Q: The target is a PIN domain nuclease of a toxin-antitoxin system from Longimicrobium.

Target sequence: MNRVLLDTHTFLWLTLEDGRLSSAARAMIDAEDTRALVSIVSLWEIGIKSGIGKLDLPDDFDSFVAAELRKRAIAILDLELAHVYRVHALPLHHRDPFDRMLVAQSLAEGIPVVGRDRELDAYGVDRRW

Starting antibody Fv: VH: EVQLQESGAELMKPGASVKISCKATGYTYLLLSVEWIKQRPGHSLEWIGEIDVFFNEAYYNEKVKGKVTFTADASSNTAYMQLSSLTSEDSAVYYCARHFGGRIYWGQGTTLTVSS VL: DIELTQSPATLSVTPGDSVSLSCRASQSIGKDLHWYQQKSHESPRLLIKYASELVSGIPSRFSGSGSGTDFTLSINSVETEDFGVYFCQQKLEYPLTFGGGTKLDIK

Structure prediction before any mutation:
Amino acid sequence: MNRVLLDTHTFLWLTLEDGRLSSAARAMIDAEDTRALVSIVSLWEIGIKSGIGKLDLPDDFDSFVAAELRKRAIAILDLELAHVYRVHALPLHHRDPFDRMLVAQSLAEGIPVVGRDRELDAYGVDRRW
Amino acid sequence: EVQLQESGAELMKPGASVKISCKATGYTYLLLSVEWIKQRPGHSLEWIGEIDVFFNEAYYNEKVKGKVTFTADASSNTAYMQLSSLTSEDSAVYYCARHFGGRIYWGQGTTLTVSS
Amino acid sequence: DIELTQSPATLSVTPGDSVSLSCRASQSIGKDLHWYQQKSHESPRLLIKYASELVSGIPSRFSGSGSGTDFTLSINSVETEDFGVYFCQQKLEYPLTFGGGTKLDIK
């Protein structure tokens, strides 16, 4: 079973059916031998921004997350102490702290990231798009 | 039903600035990003860029760098595009567009005329 | 920037004819190509997403095919309401780009 980590953009574009999601990303996420993961950090960012009105979701936050994870068989990648250690060791490329944690999780777990942001390539992640 | 309502037609002089609005109506749980597209008479569609309110990110076509600024007001569900230092080449119809539910919703278009 | 070349520029047909419109990308874009219809004085309308996926509510006489660099929009038995301009768009990478359009005219 191949695991892929969705960045926050990819998770939102997938769950909101946004056309900015690339065809290759769609195919990879839907592949029979692939398990898509979303970071708990991404869900935290979404929860924060929904709660302060920066994002209107189709349902309340809890219901939206539960339904979309179940519907698409997406697993949560929890935050581990090893991920925190890894983010501390990352080079300084002036990145959003949410993105830096996703990079750290990807590198620590050896999991490719599905994401459009080419700036992640500077960290040496296996970025797919 | 989702509707994108753009601000009305504008007649402007060269050198001025204009701000075009795009308000989403018809539902209460949506979101997020707006694309802007230019169409000059007899020309194809030209992607100007997009703003993503959730990520607070704006992406501009390099061809419009320095001419265009995107902003948004989430509380009014309205996106804005400001064009500065207007010239006759800015005369066009400007559309806003937004993805949702496997569809794209388009504003009715804002006609901008820049004449000396 | 990824350039999209549409051909022919104009296509004149009689209602009932079947037609194919071409869009060629300057580099591979996988299936990240989308087709729009624009009738006179109207906003564009999305017909086909991801090269071949028919959008809900679009008549089944429209279909799309292709991947990589060569794409085709087909209209089986053109109706009078189908006359207008057709654009392809790539959404793989910024800046997003459109083709020059194919005008479908009545013969």

A: All structures and effects on binding here are computed, with nothing measured in a laboratory.

Q: With H: and L: marking the antibody's heavy and light chains, each numbered sequentially, and bare names marking target residues, what does H:L30G in CDR-H1 do?

A: It is predicted to improve binding. The leucine only grazes target D56, whereas the glycine makes a backbone-to-backbone hydrogen bond with it. Glycine's flexibility probably lets the loop settle against the target's main chain, at little cost in side-chain contact. This candidate becomes the parent.

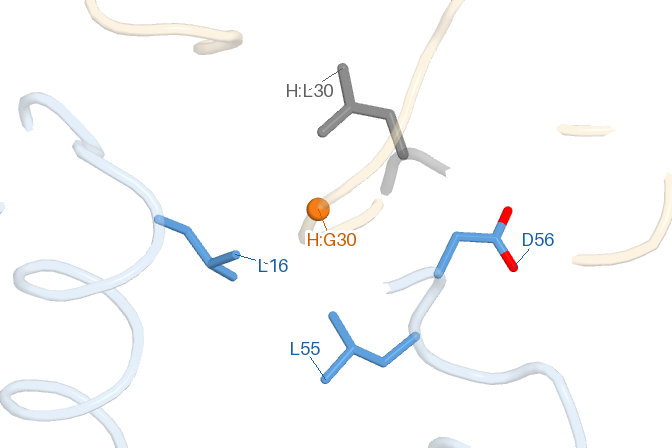
H:L30G beside target L16, L55 and D56, with the old side chain gray, the new one orange and target residues blue. Only one of the repeated predictions is pictured each time, with dashes for its possible hydrogen bonds; a bond that most other predictions lack is treated as absent in the text.

Q: What about H:F55Q, in CDR-H2?

A: Predicted affinity is about level with the parent's. The phenylalanine rests against target T8, H9 and L12, and glutamine keeps only H9. Nearby, H:D52 trades its salt bridge with target R20 for a hydrogen bond to H9, while H:E57 loses its own bond to H9. The ring appears dispensable, but a neutral amide offers no net advantage, so the parent stays.

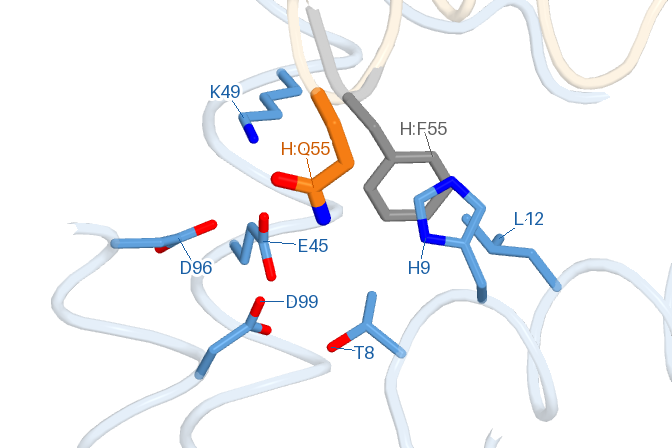
H:F55Q with target T8, H9, L12, E45, K49, D96 and D99.

Q: And H:F55K at the same position?

A: This candidate outperforms the parent in silico. Lysine also retains the H9 contact and gives up T8 and L12, but its amine forms salt bridges with target E45, D96 and D99. The changes at H:D52 and H:E57 match those seen with glutamine, which points to the positive charge as the source of the gain. The acidic cluster seems to outweigh any repulsion from target K49 close by. The swap is carried forward.

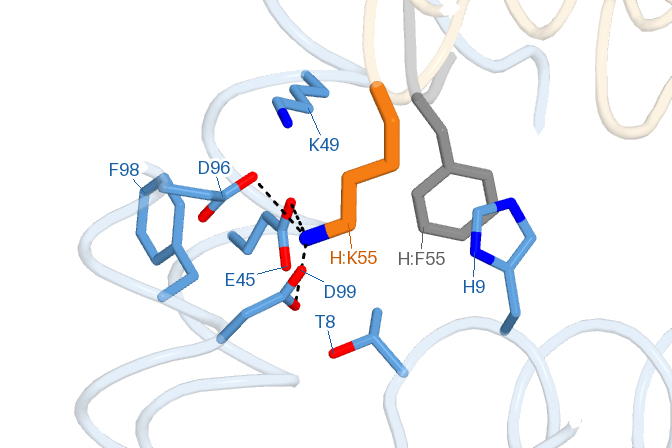
H:F55K among target T8, H9, E45, K49, D96, F98 and D99.

Q: How does L:Y50Q, in CDR-L2, fare?

A: The predicted effect is negative. Tyrosine hydrogen-bonds to the backbone of target G19 and L21 and lies against L21, S23 and R26. Glutamine keeps just the S23 contact. The salt bridge from L:E53 to target R26 also disappears, as does the packing of H:H99 against G19. The tyrosine likely organizes this patch by combining a broad ring with a well-placed hydroxyl, and it stays.

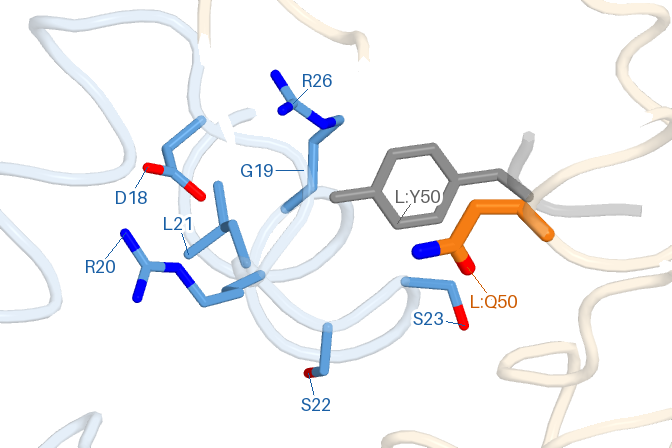
L:Y50Q beside target residues D18 through S23 and R26.

Q: What happens with H:F54L + L:Y50R?

A: Predicted affinity falls sharply. In CDR-H2, H:F54 nestles among target T8, L12, E45, I46, K49 and L55. Leucine keeps the backbone hydrogen bond to K49 but packs against only H9 and K49. On the light chain, arginine preserves the bonds to the G19 and L21 backbone, yet packs only against S23 and brings a positive charge near target R26.

Elsewhere, H:Y27 gains a hydrogen bond to the backbone of target P58, and H:H99 gains one to D18 while losing its G19 packing. H:K55 is also no longer close to K49. Losing two well-packed rings plausibly outweighs the gains, though the damage cannot be divided between the swaps. Neither is kept.

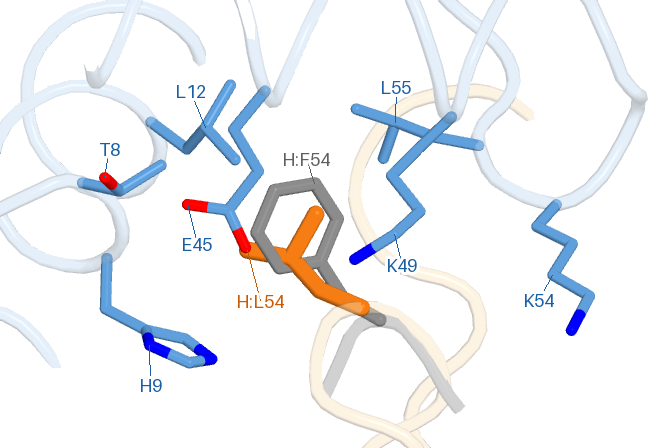
H:F54L with target T8, H9, L12, E45, K49, K54 and L55.

Q: Where does H:K55H land?

A: It scores below the parent. Histidine still touches target H9, but the salt bridges to E45, D96 and D99 are gone. It is shorter than lysine and mostly uncharged at neutral pH. Together with the phenylalanine and glutamine results, this suggests that the site rewards a positive charge with enough reach to meet the acids. Lysine remains.

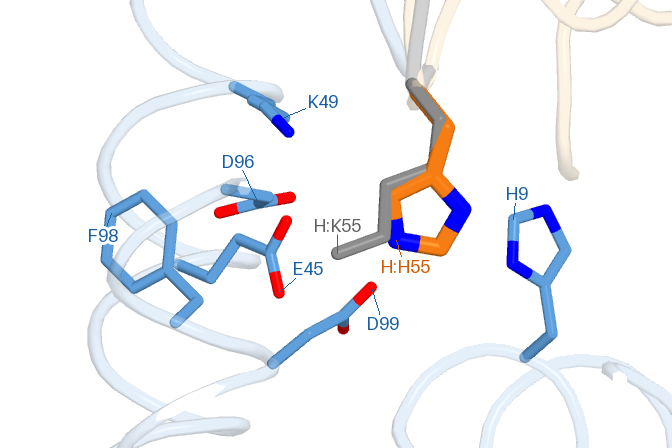
H:K55H near target H9, E45, K49, D96, F98 and D99.

Q: What comes of H:T28I + H:N56D?

A: The pair is predicted to improve binding. In CDR-H1, position H:28 only brushes target D56, whether it is threonine or isoleucine. In CDR-H2, the asparagine has little contact with target K54, while the similarly sized aspartate forms a salt bridge with it. That charge pair is the more visible explanation, but neither swap is tested alone, so the credit stays with the combination. Both enter the parent.

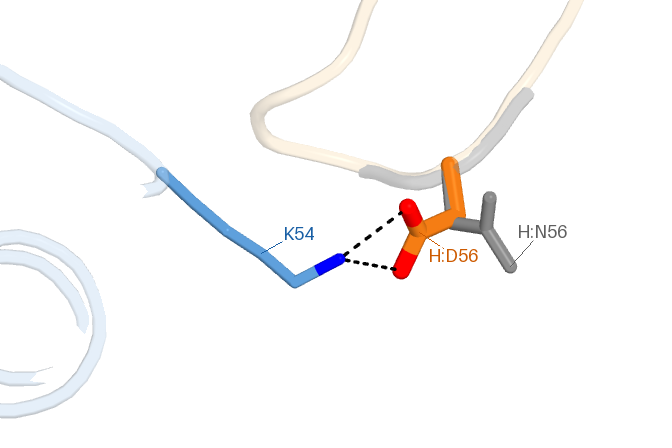
H:N56D next to target K54.

Q: What is the result of H:Y29I, in CDR-H1?

A: It underperforms in silico. In the parent, the tyrosine spans target L16, D56 and P58, while isoleucine reaches only P58. A compact, branched side chain apparently cannot cover the same surface as the ring, despite being hydrophobic. The tyrosine is retained.

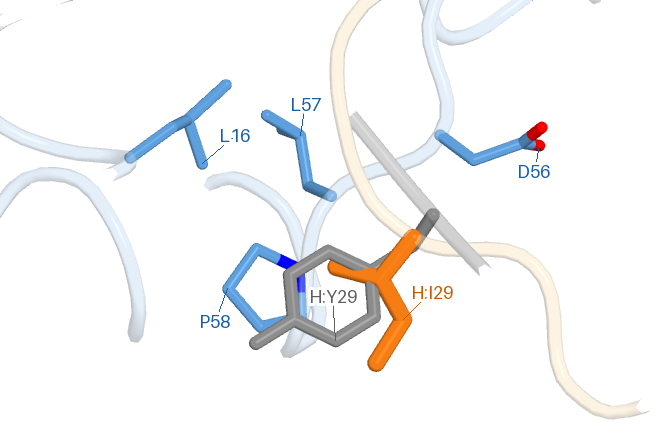
H:Y29I with target L16, D56, L57 and P58.

Q: And H:L32K, further along that loop?

A: Predicted affinity rises. The leucine has no stable contact with the target. Lysine lies along target K54 and D56, donates a hydrogen bond to the backbone of G53 and forms a salt bridge with D56. Although H:S33 loses its hydrogen bond to target R20, putting an idle position to work seems to more than compensate. This candidate is the new parent.

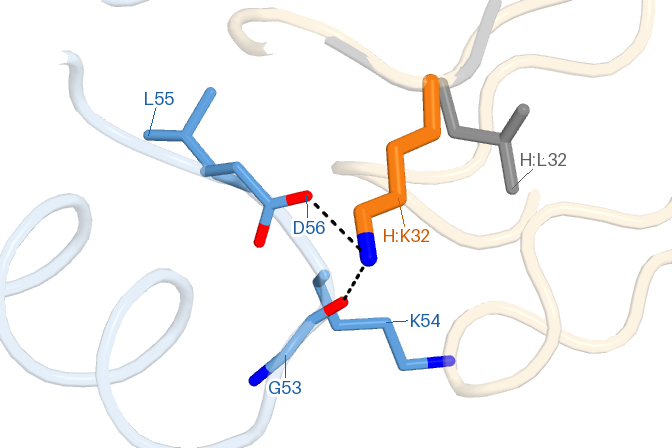
H:L32K beside target G53, K54, L55 and D56.

Q: What does L:Y94A do in CDR-L3?

A: It scores about the same as the parent. The tyrosine packs against target R116 and hydrogen-bonds to it, whereas alanine makes no lasting contact. The contacts alone do not explain why this costs so little, but they warn that a modelled hydrogen bond need not contribute much. The parent is unchanged.

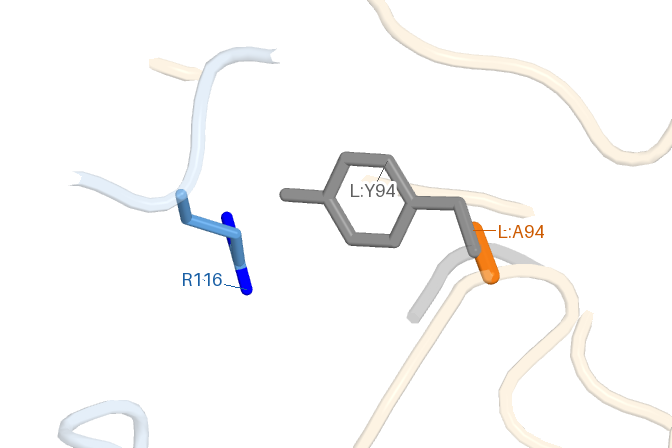
L:Y94A near target R116.

Q: How about H:F54T, in CDR-H2?

A: This swap is predicted to impair binding. Threonine keeps the packing and backbone hydrogen bond with target K49 and adds a bond to the backbone of K54, but it loses T8, L12, E45, I46 and L55. H:L31 picks up contact with target W13, and H:E57 comes near the like-charged target D99. As with leucine here, most of the pocket goes untouched, so the phenylalanine's bulk probably matters more than an extra polar bond. It stays in place.

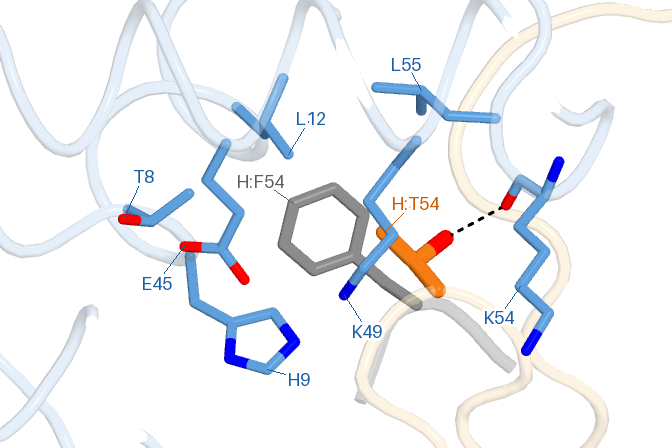
H:F54T with target T8, H9, L12, E45, K49, K54 and L55.

Q: What follows from L:L92V, in CDR-L3?

A: The predicted effect is essentially neutral. Both leucine and valine hydrogen-bond to target W129 through their own backbone, so shortening the side chain leaves that interaction intact. The swap is not adopted.

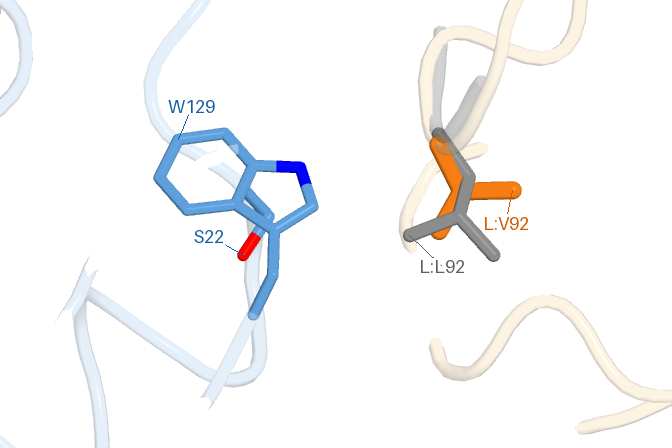
L:L92V near target S22 and W129.

Q: How does H:V53W, in CDR-H2, compare?

A: It scores below the parent. Valine sits against target K54, which the much larger tryptophan scarcely reaches. H:L31 gains contact with target W13 and H:S33 recovers its hydrogen bond to R20, but H:H99 loses its packing against G19. Those scattered changes suggest that the ring shifts the fit instead of adding useful surface. Valine is kept.

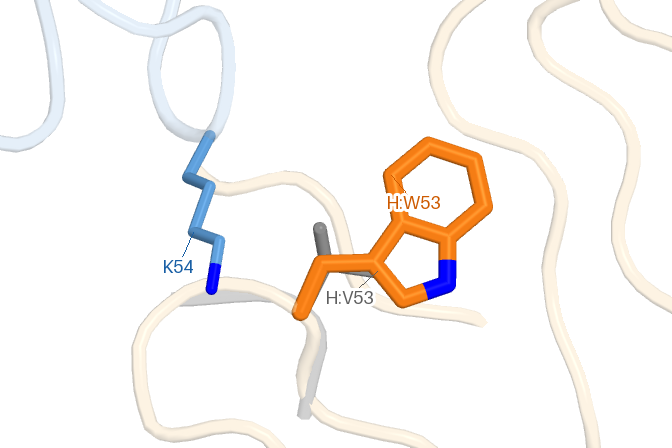
H:V53W beside target K54.

Q: What about L:E53D, in CDR-L2?

A: Predicted affinity hardly moves. Glutamate and aspartate both form the salt bridge with target R26, so the pairing seems to tolerate an acid shorter by one carbon. The parent keeps its glutamate.

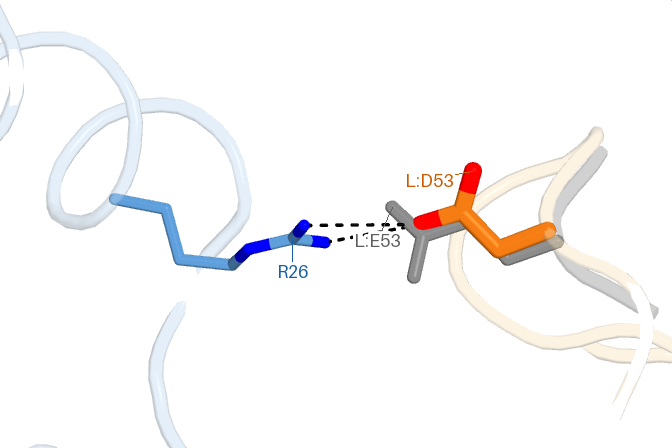
L:E53D next to target R26.

Q: And L:L92F, in CDR-L3?

A: It performs on a par with the parent in silico. Leucine's backbone hydrogen bond to target W129 is lost, and phenylalanine makes only glancing contact there. Since valine keeps the bond and also scores level, neither the bond nor side-chain size appears to matter much. Leucine stays.

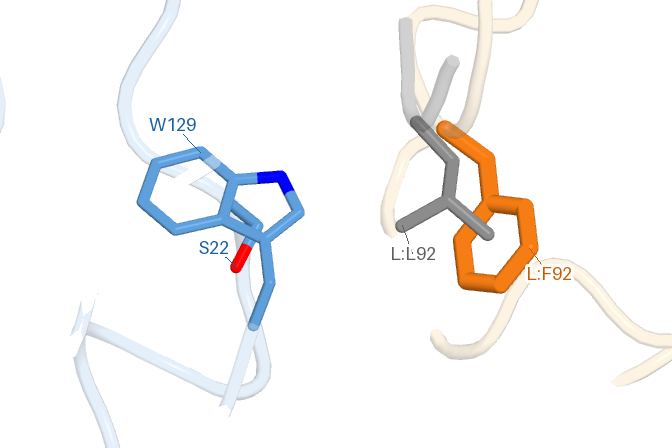
L:L92F near target S22 and W129.

Q: Which design comes out best overall?

A: The one carrying H:T28I + H:L30G + H:L32K + H:F55K + H:N56D, with the light chain unchanged. It scores far above the starting design in silico, and its interface is predicted with confidence.

Final sequence: VH: EVQLQESGAELMKPGASVKISCKATGYIYGLKSVEWIKQRPGHSLEWIGEIDVFKDEAYYNEKVKGKVTFTADASSNTAYMQLSSLTSEDSAVYYCARHFGGRIYWGQGTTLTVSS VL: DIELTQSPATLSVTPGDSVSLSCRASQSIGKDLHWYQQKSHESPRLLIKYASELVSGIPSRFSGSGSGTDFTLSINSVETEDFGVYFCQQKLEYPLTFGGGTKLDIK

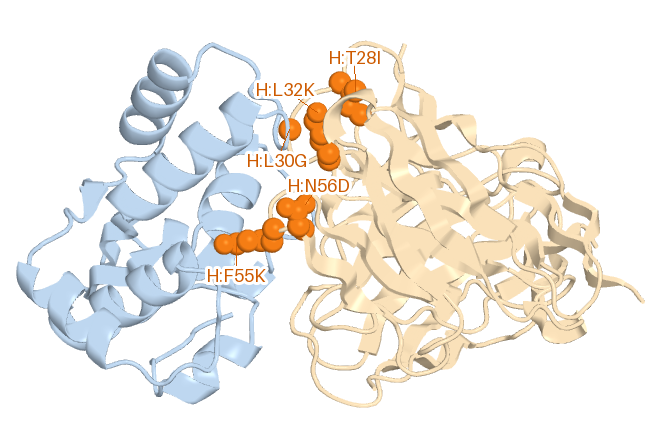
The final complex, with the target pale blue, the binder pale orange and side chains that differ from the start as orange spheres.

Q: What does this target want from a binder?

A: The predictions favor aromatic anchors surrounded by matched charges. The anchors are H:F54 in the pocket around target L12, I46 and L55, H:Y29 across L16 and P58, and L:Y50 against L21, S23 and R26, where it also bonds to the target backbone.

For charge, they favor lysine at H:55 to reach target E45, D96 and D99, and lysine at H:32 to meet G53 and D56. Aspartate at H:56 pairs with target K54, though its support comes only in combination with H:T28I. Either acid serves at L:53 opposite R26. Small residues suit two tested positions: glycine at H:30, for its backbone bond to target D56, and valine at H:53, against K54.

The predictions argue against replacing the anchor rings with smaller side chains, removing the charge at H:55 or putting a bulky ring at H:53. An arginine at L:50, facing target R26, is suspect too, though it is never tested alone. L:92 and L:94 tolerate the swaps tried, with no predicted gain.